# Shaping a minibinder against a Kiloniella glycosyltransferase

The starting design is a helical minibinder of 92 residues, set against a glycosyltransferase family 61 protein from Kiloniella.

Target sequence, possibly a single domain: MKPDKIQRTSLTEAIIVRRDYPRNIKSDDKHLFKNAIEQTVPGSDLLTIDDAVILGNGWVWSDANVVREAFNPHRQPDARKKRLKGRLRLFLSNLQRQQSSEGLWISDVWSYNYYHWLTDTIPRLYLARKNGVTAQLYLSKICINPKFIPISLELLGENKPKYIKHDLASIRFEKLFLPTYAGDVGNNHSPTIRAVAEKFRQPWAKTTPPKRRVYISRKMAPNRLVANEDEILPILNKFNVEPVCFEKLSFTEQIELAASCELIIAPHGAGLTNIMFMPEGGNVIEFHPSNVEINQCYFNLSHSMRHSYQYLIADSIDNKSNMTLNPATVEQCLATALGHS

Starting binder: GLPRFFSFLPRLEALLDADGPENREAKRRIKKFIRKLQAFEGDEDAGENEEFKRYRRELAAEIQRLLSEGDEDTSGAEADLEYLDEIYDAAV

This is the structural model for those sequences.
């Protein structure tokens, strides 16, 4: 009998998450959130893999088999359809393969994205380190360019990650540590994401209550723009809500701003990830374009971070999900959030 | 180097032969260039020969074509071709 090359130990347990409907829920809209009101959210395991190979495209191999836990739960490779291609890539990567004794692997094909980096990838790092994994951090080539990645790692004390710079470049590890997802894409493991958020927010923790109110403008974004933003700005001003383009802020400036906020209002988009840095008991108002099925990820994140959540379904005007907002409805959401009547 | 490259070619062919009947045409094209390159085995100056270099690049191109078939995102294909060619040079 061959020794098992993959050992699995628990990092955190599954939990049951119970959520309230959005504060402004309409009866006709309950179906949009019903599946999220009570869910089992998976925990995370640590895989310890002897004799593993990682390619720069993010594929992890144990012998001739892919390690499926290295992949996004929703983006699993179909090994039967790509058998030759996968094996050929593995074979070619052996022509110039680096060797290492130990490594820690936390990323997948979505790890370049601000939301997925902070809510999927970083929690895996946090859990592994909390449970005594000291191995060298390795990252795929897709993590090289986003400026928030090295900054976020430095804030966590991860000063020297190593990158696999080419899709067919590879490293063989005598021992690879691979924490699995805590939760699912868009459905966070609440205790874990709260602990991660606290580590990032702690340098900006204040004794005074947060008082800022921010609208995240997507004016410079390629999609999901608010076409009638000029009609909304007077209402935002009435409630002292500042328009901000988060693209103009560094990662640490985004944390500092969110840590001072009692309210964040925005169209659906990666800028809403920053609600994880808003102190508990904040208010979130999210605009969803009407031409797509709503994405619950910020409703779920708001609940994990113990914020109040309100939604608006905005009329889409094109295939880029640009939208128009009813100014009166925006005003009503702000009044509800801030205690005005 | 050259000895490492020439030991690579039969192993590549064995991998292709172990796969099922799929990709017959692509495998045939790859094997064509394997045989062309194998004809230089024993020639200590093969790495300087322009025909050898051309066949090596054509082998890399056929392999990359196979790897990219059916994929909608080919944004990395040019980098992979250059990387495969550089593997030969770095093995020296």
């Amino acid at each position: 009998m061959k020794p098992d090359k993959i050992q699995r130990t628990s990092l955190t347990e599954a939990i049951i998450v119970r959520r309230d409907y959005p504060r402004n829920i309409k009866s006709d809209d309950k179906h949009l959130f019903k599946n999220a009101i009570e869910q089992t959210v998976p925990g995370s395991d640590l895989l310890t893999i002897d004799d593993a190979v990682i390619l720069g495209n993010g594929w992890v191999w144990s012998d001739a088999n892919v390690v499926r836990e290295a992949f996004n739960p929703h983006r699993q490779p179909d090994a039967r359809k790509k058998r030759l291609k996968g094996r050929l890539r593995l074979f070619l990567s052996n022509l110039q393969r680096q060797q290492s004794s130990e490594g820690l692997w936390i990323s997948d094909v979505w790890s370049y994205n601000y939301y997925h980096w902070l809510t999927d990838t970083i929690p895996r790092l946090y859990l592994a380190r909390k449970n005594g994994v000291t191995a060298q951090l390795y990252l795929s080539k897709i993590c090289i360019n986003p400026k928030f990645i090295p900054i976020s790692l430095e804030l966590l004390g991860e000063n020297k990650p190593k990158y696999i710079k080419h899709d067919l470049a590879s490293i063989r590890f005598e021992k690879l540590f691979l924490p699995t997802y805590a939760g699912d894409v868009g459905n966070n493991h609440s205790p874990t994401i709260r602990a991660v958020a606290e580590k990032f927010r702690q340098p900006w923790a204040k004794t005074t209550p947060p008082k800022r109110r921010v609208y995240i403008s997507r004016k410079m974004a390629p999609n999901r723009l608010v076409a009638n933003e000029d009609e909304i700005l007077p209402i935002l001003n009435k409630f002292n809500v500042e328009p901000v383009c988060f693209e103009k802020l560094s990662f640490t400036e985004q944390i500092e701003l969110a840590a001072s906020c009692e309210l964040i209002i925005a169209p659906h988009g990666a800028g809403l990830t920053n609600i994880m840095f808003m102190p508990e008991g904040g208010n979130v108002i999210e605009f969803h374009p009407s031409n797509v099925e709503i994405n619950q990820c910020y409703f779920n994140l708001s609940h994990s971070m113990r914020h109040s959540y309100q939604y608006l379904i905005a009329d889409s005007i094109d295939n880029k999900s640009n939208m128009t907002l009813n100014p009166a409805t925006v005003e009503q959401c702000l009044a509800t959030a801030l205690g005005h009547s | 180097g050259l000895p490492r490259f020439f030991s690579f070619l039969p192993r590549l062919e064995a991998l292709l032969d172990a796969d099922g009947p799929e990709n017959r045409e692509a495998k045939r094209r790859i094997k064509k260039f394997i045989r062309k390159l194998q004809a230089f085995e024993g020639d200590e100056d093969a790495g300087e020969n322009e025909e050898f270099k051309r066949y090596r690049r054509e082998l890399a191109a056929e392999i990359q074509r196979l790897l990219s078939e059916g994929d909608e995102d080919t944004s990395g294909a040019e980098a992979d071709l250059e990387y495969l060619d550089e593997i030969y040079d770095a093995a020296v």

The binder's first, third and fourth helices gather around a target helix, covering a hydrophobic stripe of Leu84, Leu88, Phe91, Leu92 and Leu95 bordered by lysines and arginines. The fourth helix also reaches the target loop from His166 to Ala169.

Every structure here, and every gain, loss or tie, is a computational estimate rather than a measurement. Each round modifies the working design, the best so far, and is compared with it.

## Round 1

Binder leucine 12 goes to tyrosine and isoleucine 63 to leucine. The former rests on target Phe91, the latter on target Leu88 and Leu92.

The variant underperforms badly in silico and is dropped. No reliable binding arrangement emerges. Tyrosine may be too bulky, or leucine's different branching may fit poorly.

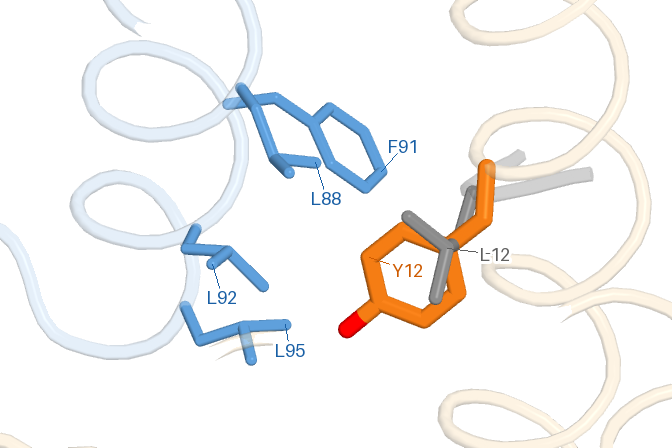
Leucine 12 (gray) to tyrosine (orange), with target Leu88, Phe91, Leu92 and Leu95 in blue. Each close-up shows one of several predicted models, with close polar atoms joined by dashes; the description keeps to bonds found in a majority of the models.

## Round 2

Binder glutamine 64, which has no lasting target contact, becomes isoleucine, and isoleucine 87, lying against target Leu95, becomes leucine.

This pair outperforms the start in silico and is carried forward. Binder Leu87 reaches target Gln96 as well as Leu95, and Ile64 grazes target Leu168. Broader packing may outweigh the loosening elsewhere, at binder Leu66 and Asp71.

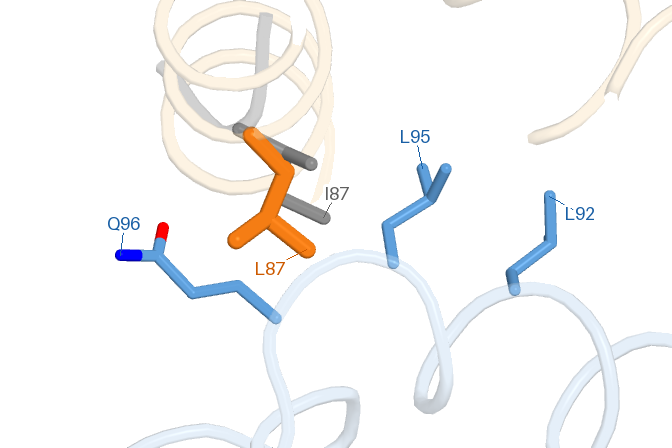
Isoleucine 87 to leucine, with target Leu92, Leu95 and Gln96.

## Round 3

The binder changes are serine 68 to glutamate and tyrosine 88 to tryptophan. The serine has no regular partner, while the tyrosine leans on target Leu95.

In silico the result is roughly a tie, so neither is kept. Glutamate finds no partner either, and tryptophan still meets Leu95, suggesting that a larger ring adds little.

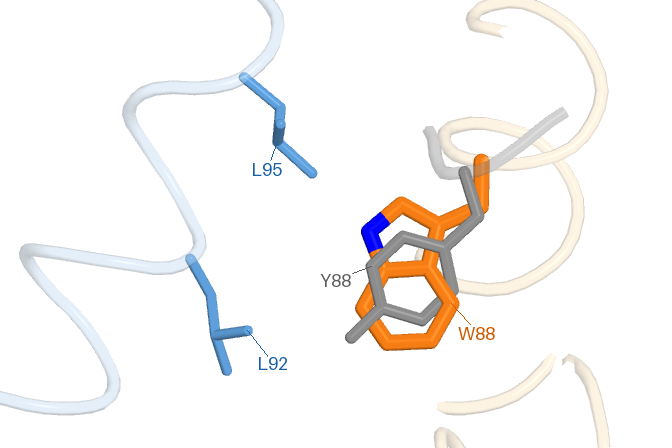
Tyrosine 88 to tryptophan, with target Leu92 and Leu95.

## Round 4

Binder serine 68 goes to tyrosine and aspartate 71, in a loop, to glutamate. Neither currently holds a stable target contact.

The variant outperforms the working design in silico and replaces it. Glu71 forms a salt bridge with target Lys85, plausibly through its longer reach, and Tyr68 brushes target Arg89 and Asp167. Target Arg89 also trades a hydrogen bond to the backbone of binder Leu67 for a salt bridge with binder Asp80. Either change could be responsible.

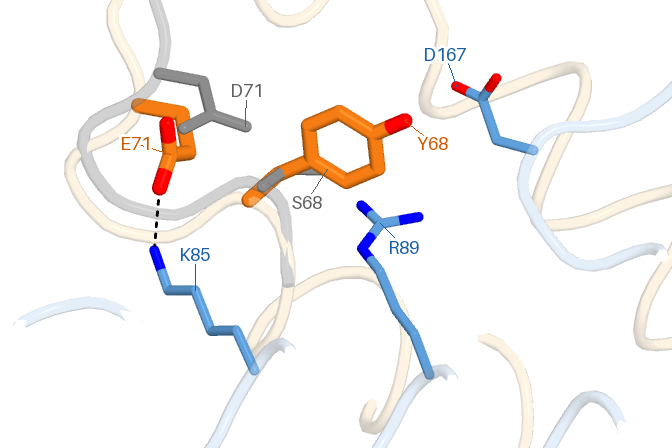
Aspartate 71 to glutamate and serine 68 to tyrosine, with target Lys85, Arg89 and Asp167.

## Round 5

In the binder's third helix, leucine 66 becomes glutamine and leucine 67 becomes aspartate. Leu66 skims target Leu84, Lys85 and Leu88, while Leu67 nestles against target Lys85, Leu88 and Arg89.

The pair underperforms severely in silico and is discarded. The binder cannot be placed with confidence. Lysine and arginine have long hydrocarbon stems, so leucine may suit this spot better than a short acid, despite the positive charges.

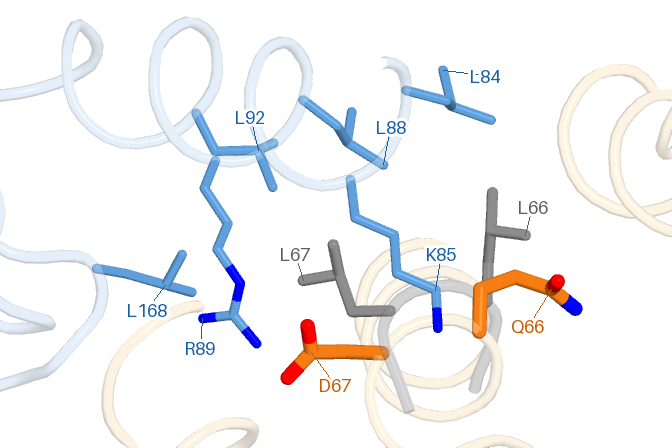
Leucine 67 to aspartate and leucine 66 to glutamine, overlaid on the earlier design's pose, with target Leu84, Lys85, Leu88 and Arg89.

## Round 6

Binder aspartate 80 goes to glutamine and tyrosine 83 to phenylalanine. Asp80 pairs with target Arg89 but sits near the like-charged Asp167. Tyr83 covers target His166, Leu168 and Ala169.

Performance is about level in silico, and the working design stands. Gln80 gives up the salt bridge but hydrogen-bonds to the backbone of target Asp167, perhaps an even trade. Phe83 retains the loop contacts, suggesting the hydroxyl is dispensable.

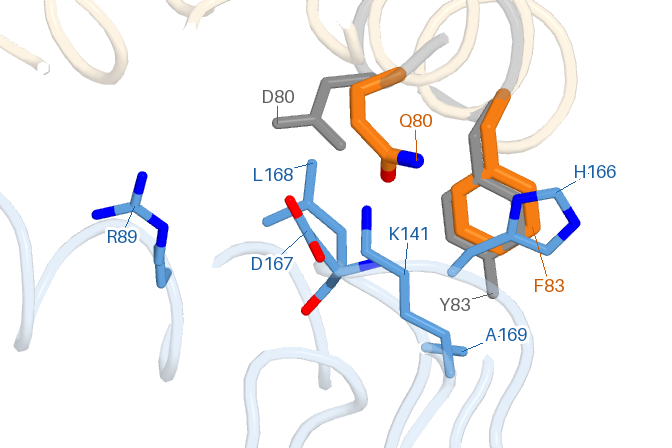
Aspartate 80 to glutamine and tyrosine 83 to phenylalanine, with target Arg89 and His166 through Ala169.

## Round 7

Binder leucine 15 becomes histidine and leucine 67 becomes serine. Leu15 sits against target Arg87, Leu88 and Phe91, and Leu67 against target Lys85, Leu88 and Arg89.

By a wide margin, the variant underperforms in silico and is set aside. It yields no trustworthy placement, possibly because both changes strip hydrophobic cover from target Leu88.

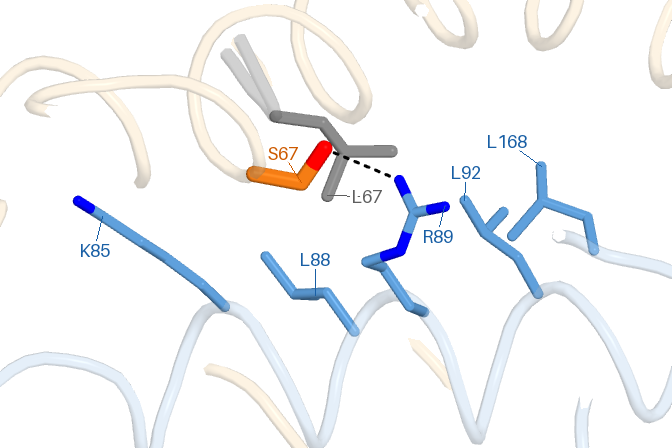
Leucine 67 to serine, with target Lys85, Leu88 and Arg89.

## Round 8

Binder asparagine 23, a loop residue just touching target Leu84, goes to histidine. Tyrosine 88, resting on target Leu95, goes to leucine.

The variant strongly outperforms the working design in silico, and both changes stay. His23 grazes target Leu84 and Lys85, and the new leucine only brushes target Leu95. Such light contacts do not explain the large gain. The binder may settle better overall, since its Leu66 now presses on target Leu84, and its own Leu84 on target Leu92.

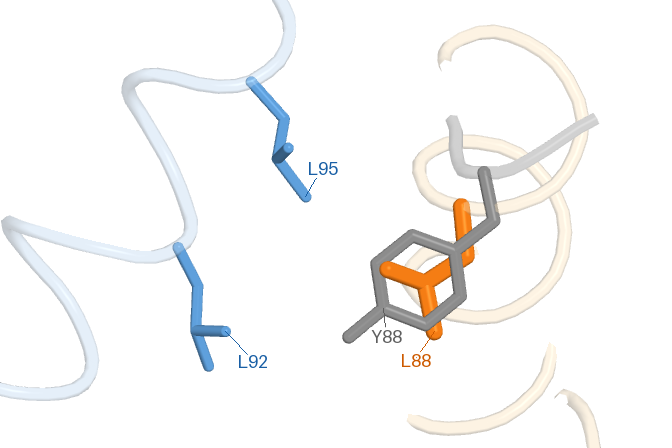
Tyrosine 88 to leucine, with target Leu92 and Leu95.

## Round 9

In the binder's second helix, arginine 24 becomes proline and phenylalanine 33 becomes glutamate. Neither engages the target consistently.

Little changes in silico, and the pair is not adopted. The new residues also lack lasting contacts, which probably explains why such drastic substitutions are tolerated.

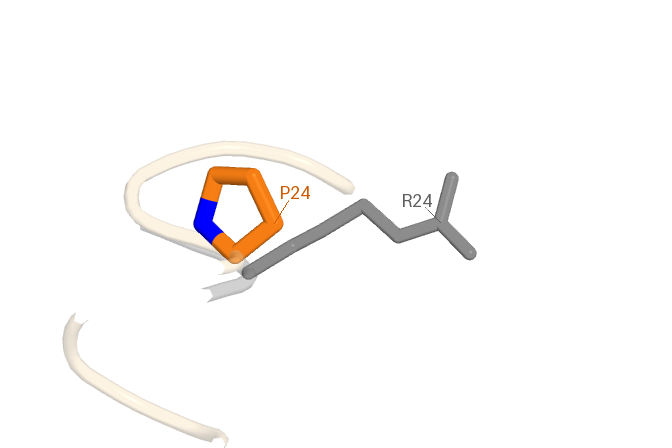
Arginine 24 to proline, with no target residue near enough to draw.

## Round 10

Binder phenylalanine 8 goes to methionine and tyrosine 83 to glutamine. Phe8 spans target Phe91, Leu92 and Leu95, while Tyr83 lies on the target loop.

This variant underperforms in silico and is left behind. Met8 loses target Leu92, and Gln83 loses target Ala169. Flexible chains may cover these surfaces less fully than rings, though the two effects cannot be separated.

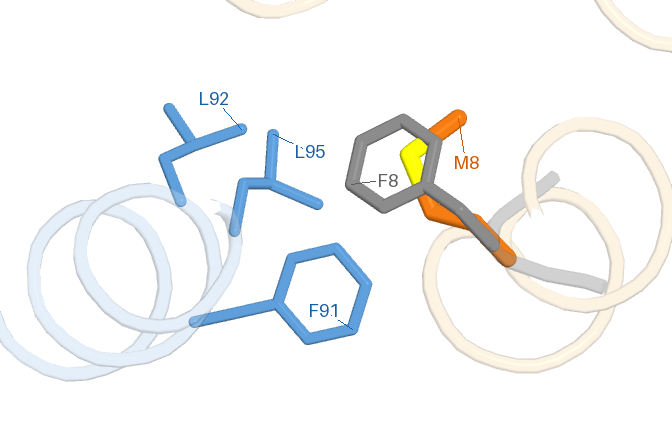
Phenylalanine 8 to methionine, with target Phe91, Leu92 and Leu95.

## Round 11

Binder leucine 15, against target Arg87, Leu88 and Phe91, becomes isoleucine. Leucine 66, against target Leu84, becomes glutamine.

In silico the pair underperforms heavily, leaving the working design in place. Both residues keep their partners, so the direct contacts offer no explanation. However, salt bridges from binder Glu71 to target Lys82 and binder Asp80 to target Arg89 disappear, hinting that altered branching or polarity shifts the fit.

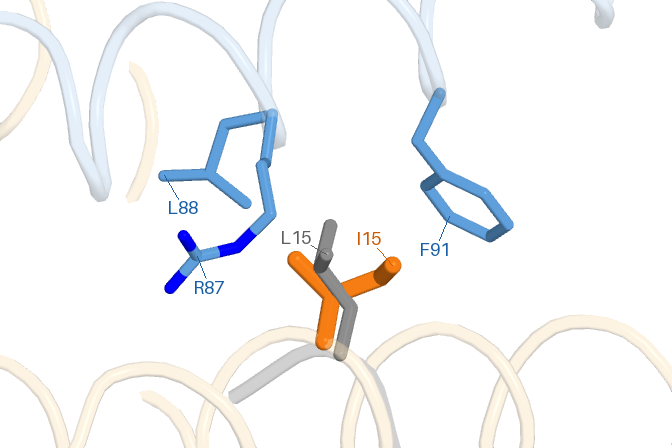
Leucine 15 to isoleucine, with target Arg87, Leu88 and Phe91.

## Round 12

Binder leucine 66 goes to glutamate and tyrosine 83 to asparagine. The leucine contacts target Leu84, and the tyrosine target His166, Leu168 and Ala169.

The combination underperforms sharply in silico and is dropped. Glu66 stays against target Leu84, while Asn83 makes only glancing contacts. Placing a charge on a hydrophobic surface and losing the ring probably outweigh a new salt bridge between binder Asp19 and target Arg87.

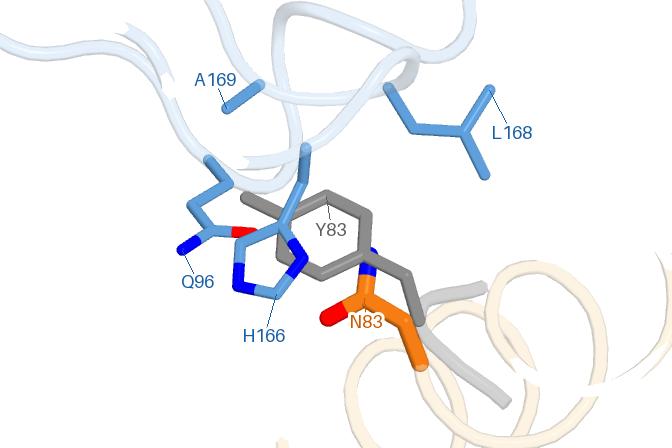
Tyrosine 83 to asparagine, with target Gln96, His166, Leu168 and Ala169.

## Round 13

Binder leucine 67 becomes glutamate and tyrosine 83 becomes serine. Leu67 lies against target Lys85, Leu88 and Arg89, its backbone hydrogen-bonded to Lys85, and Tyr83 covers the target loop.

The variant greatly underperforms in silico and is not kept. Glu67 forms a salt bridge with target Arg89 but loses its other partners, and Ser83 scarcely reaches target Leu168. Charge pairing seems a poor substitute for the lost packing.

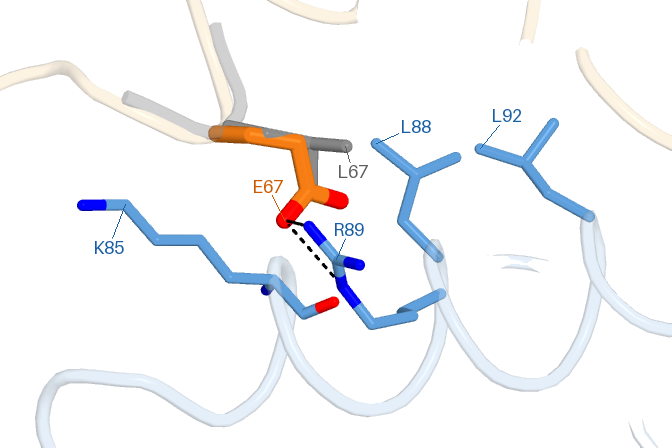
Leucine 67 to glutamate, with target Lys85, Leu88, Arg89 and Leu92.

## Round 14

Binder glutamate 71, salt-bridged to target Lys82 and Lys85, goes to lysine. Binder leucine 88, lightly touching target Leu95, goes to phenylalanine.

Together they underperform markedly in silico, and neither is retained. The binder sits differently, with Phe88 on target Leu88 and Leu92, and Lys71 without a stable partner. Charge repulsion, the larger ring or both may drive the shift.

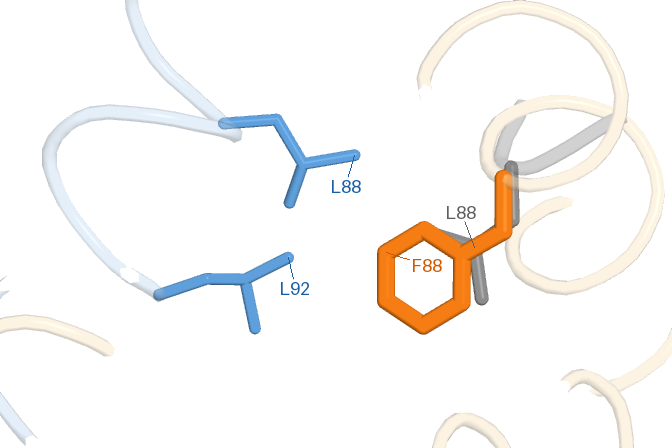
Binder leucine 88 to phenylalanine, with the old binder overlaid on the new pose beside target Leu88 and Leu92.

## What this target wants

The best design comes from round 8 and far outperforms the start in silico. It carries the new residues His23, Ile64, Tyr68, Glu71, Leu87 and Leu88.

Final binder: GLPRFFSFLPRLEALLDADGPEHREAKRRIKKFIRKLQAFEGDEDAGENEEFKRYRRELAAEIIRLLYEGEEDTSGAEADLEYLDELLDAAV

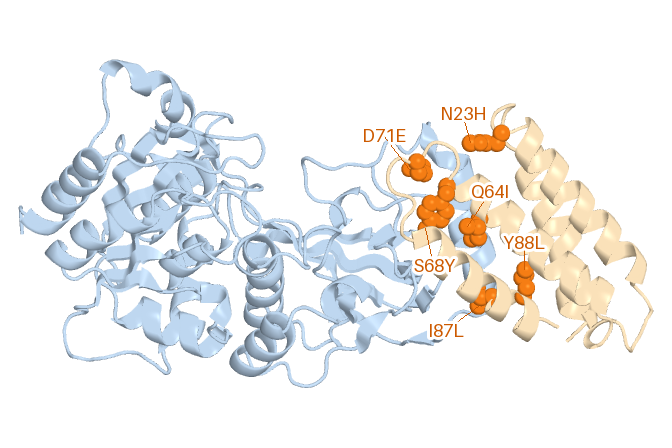
The final complex, with the target pale blue, the binder pale orange and side chains that differ from the start as orange spheres.

The predictions favor hydrophobic cover for the target helix, supplied by binder Phe8, Leu12, Leu15, Ile63, Leu66, Leu67, Leu84 and Leu87. They also favor leucine at binder position 88 and an aromatic ring, tyrosine or phenylalanine, at position 83 against the target loop. Acids suit the rim, where binder Asp19 pairs with target Arg83, Glu71 with target Lys82 and Lys85, and the apparently replaceable Asp80 with target Arg89.

Because the changes come in pairs, single-position preferences remain inferences. With that caution, the predictions favor avoiding polar or charged residues at binder positions 66 and 67, nonaromatic ones at 8 and 83, and a positive charge at 71. Even swaps between leucine and isoleucine at 15 and 63 look risky. Better predicted binding goes with a closely fitted hydrophobic center and complementary charges kept to its edge.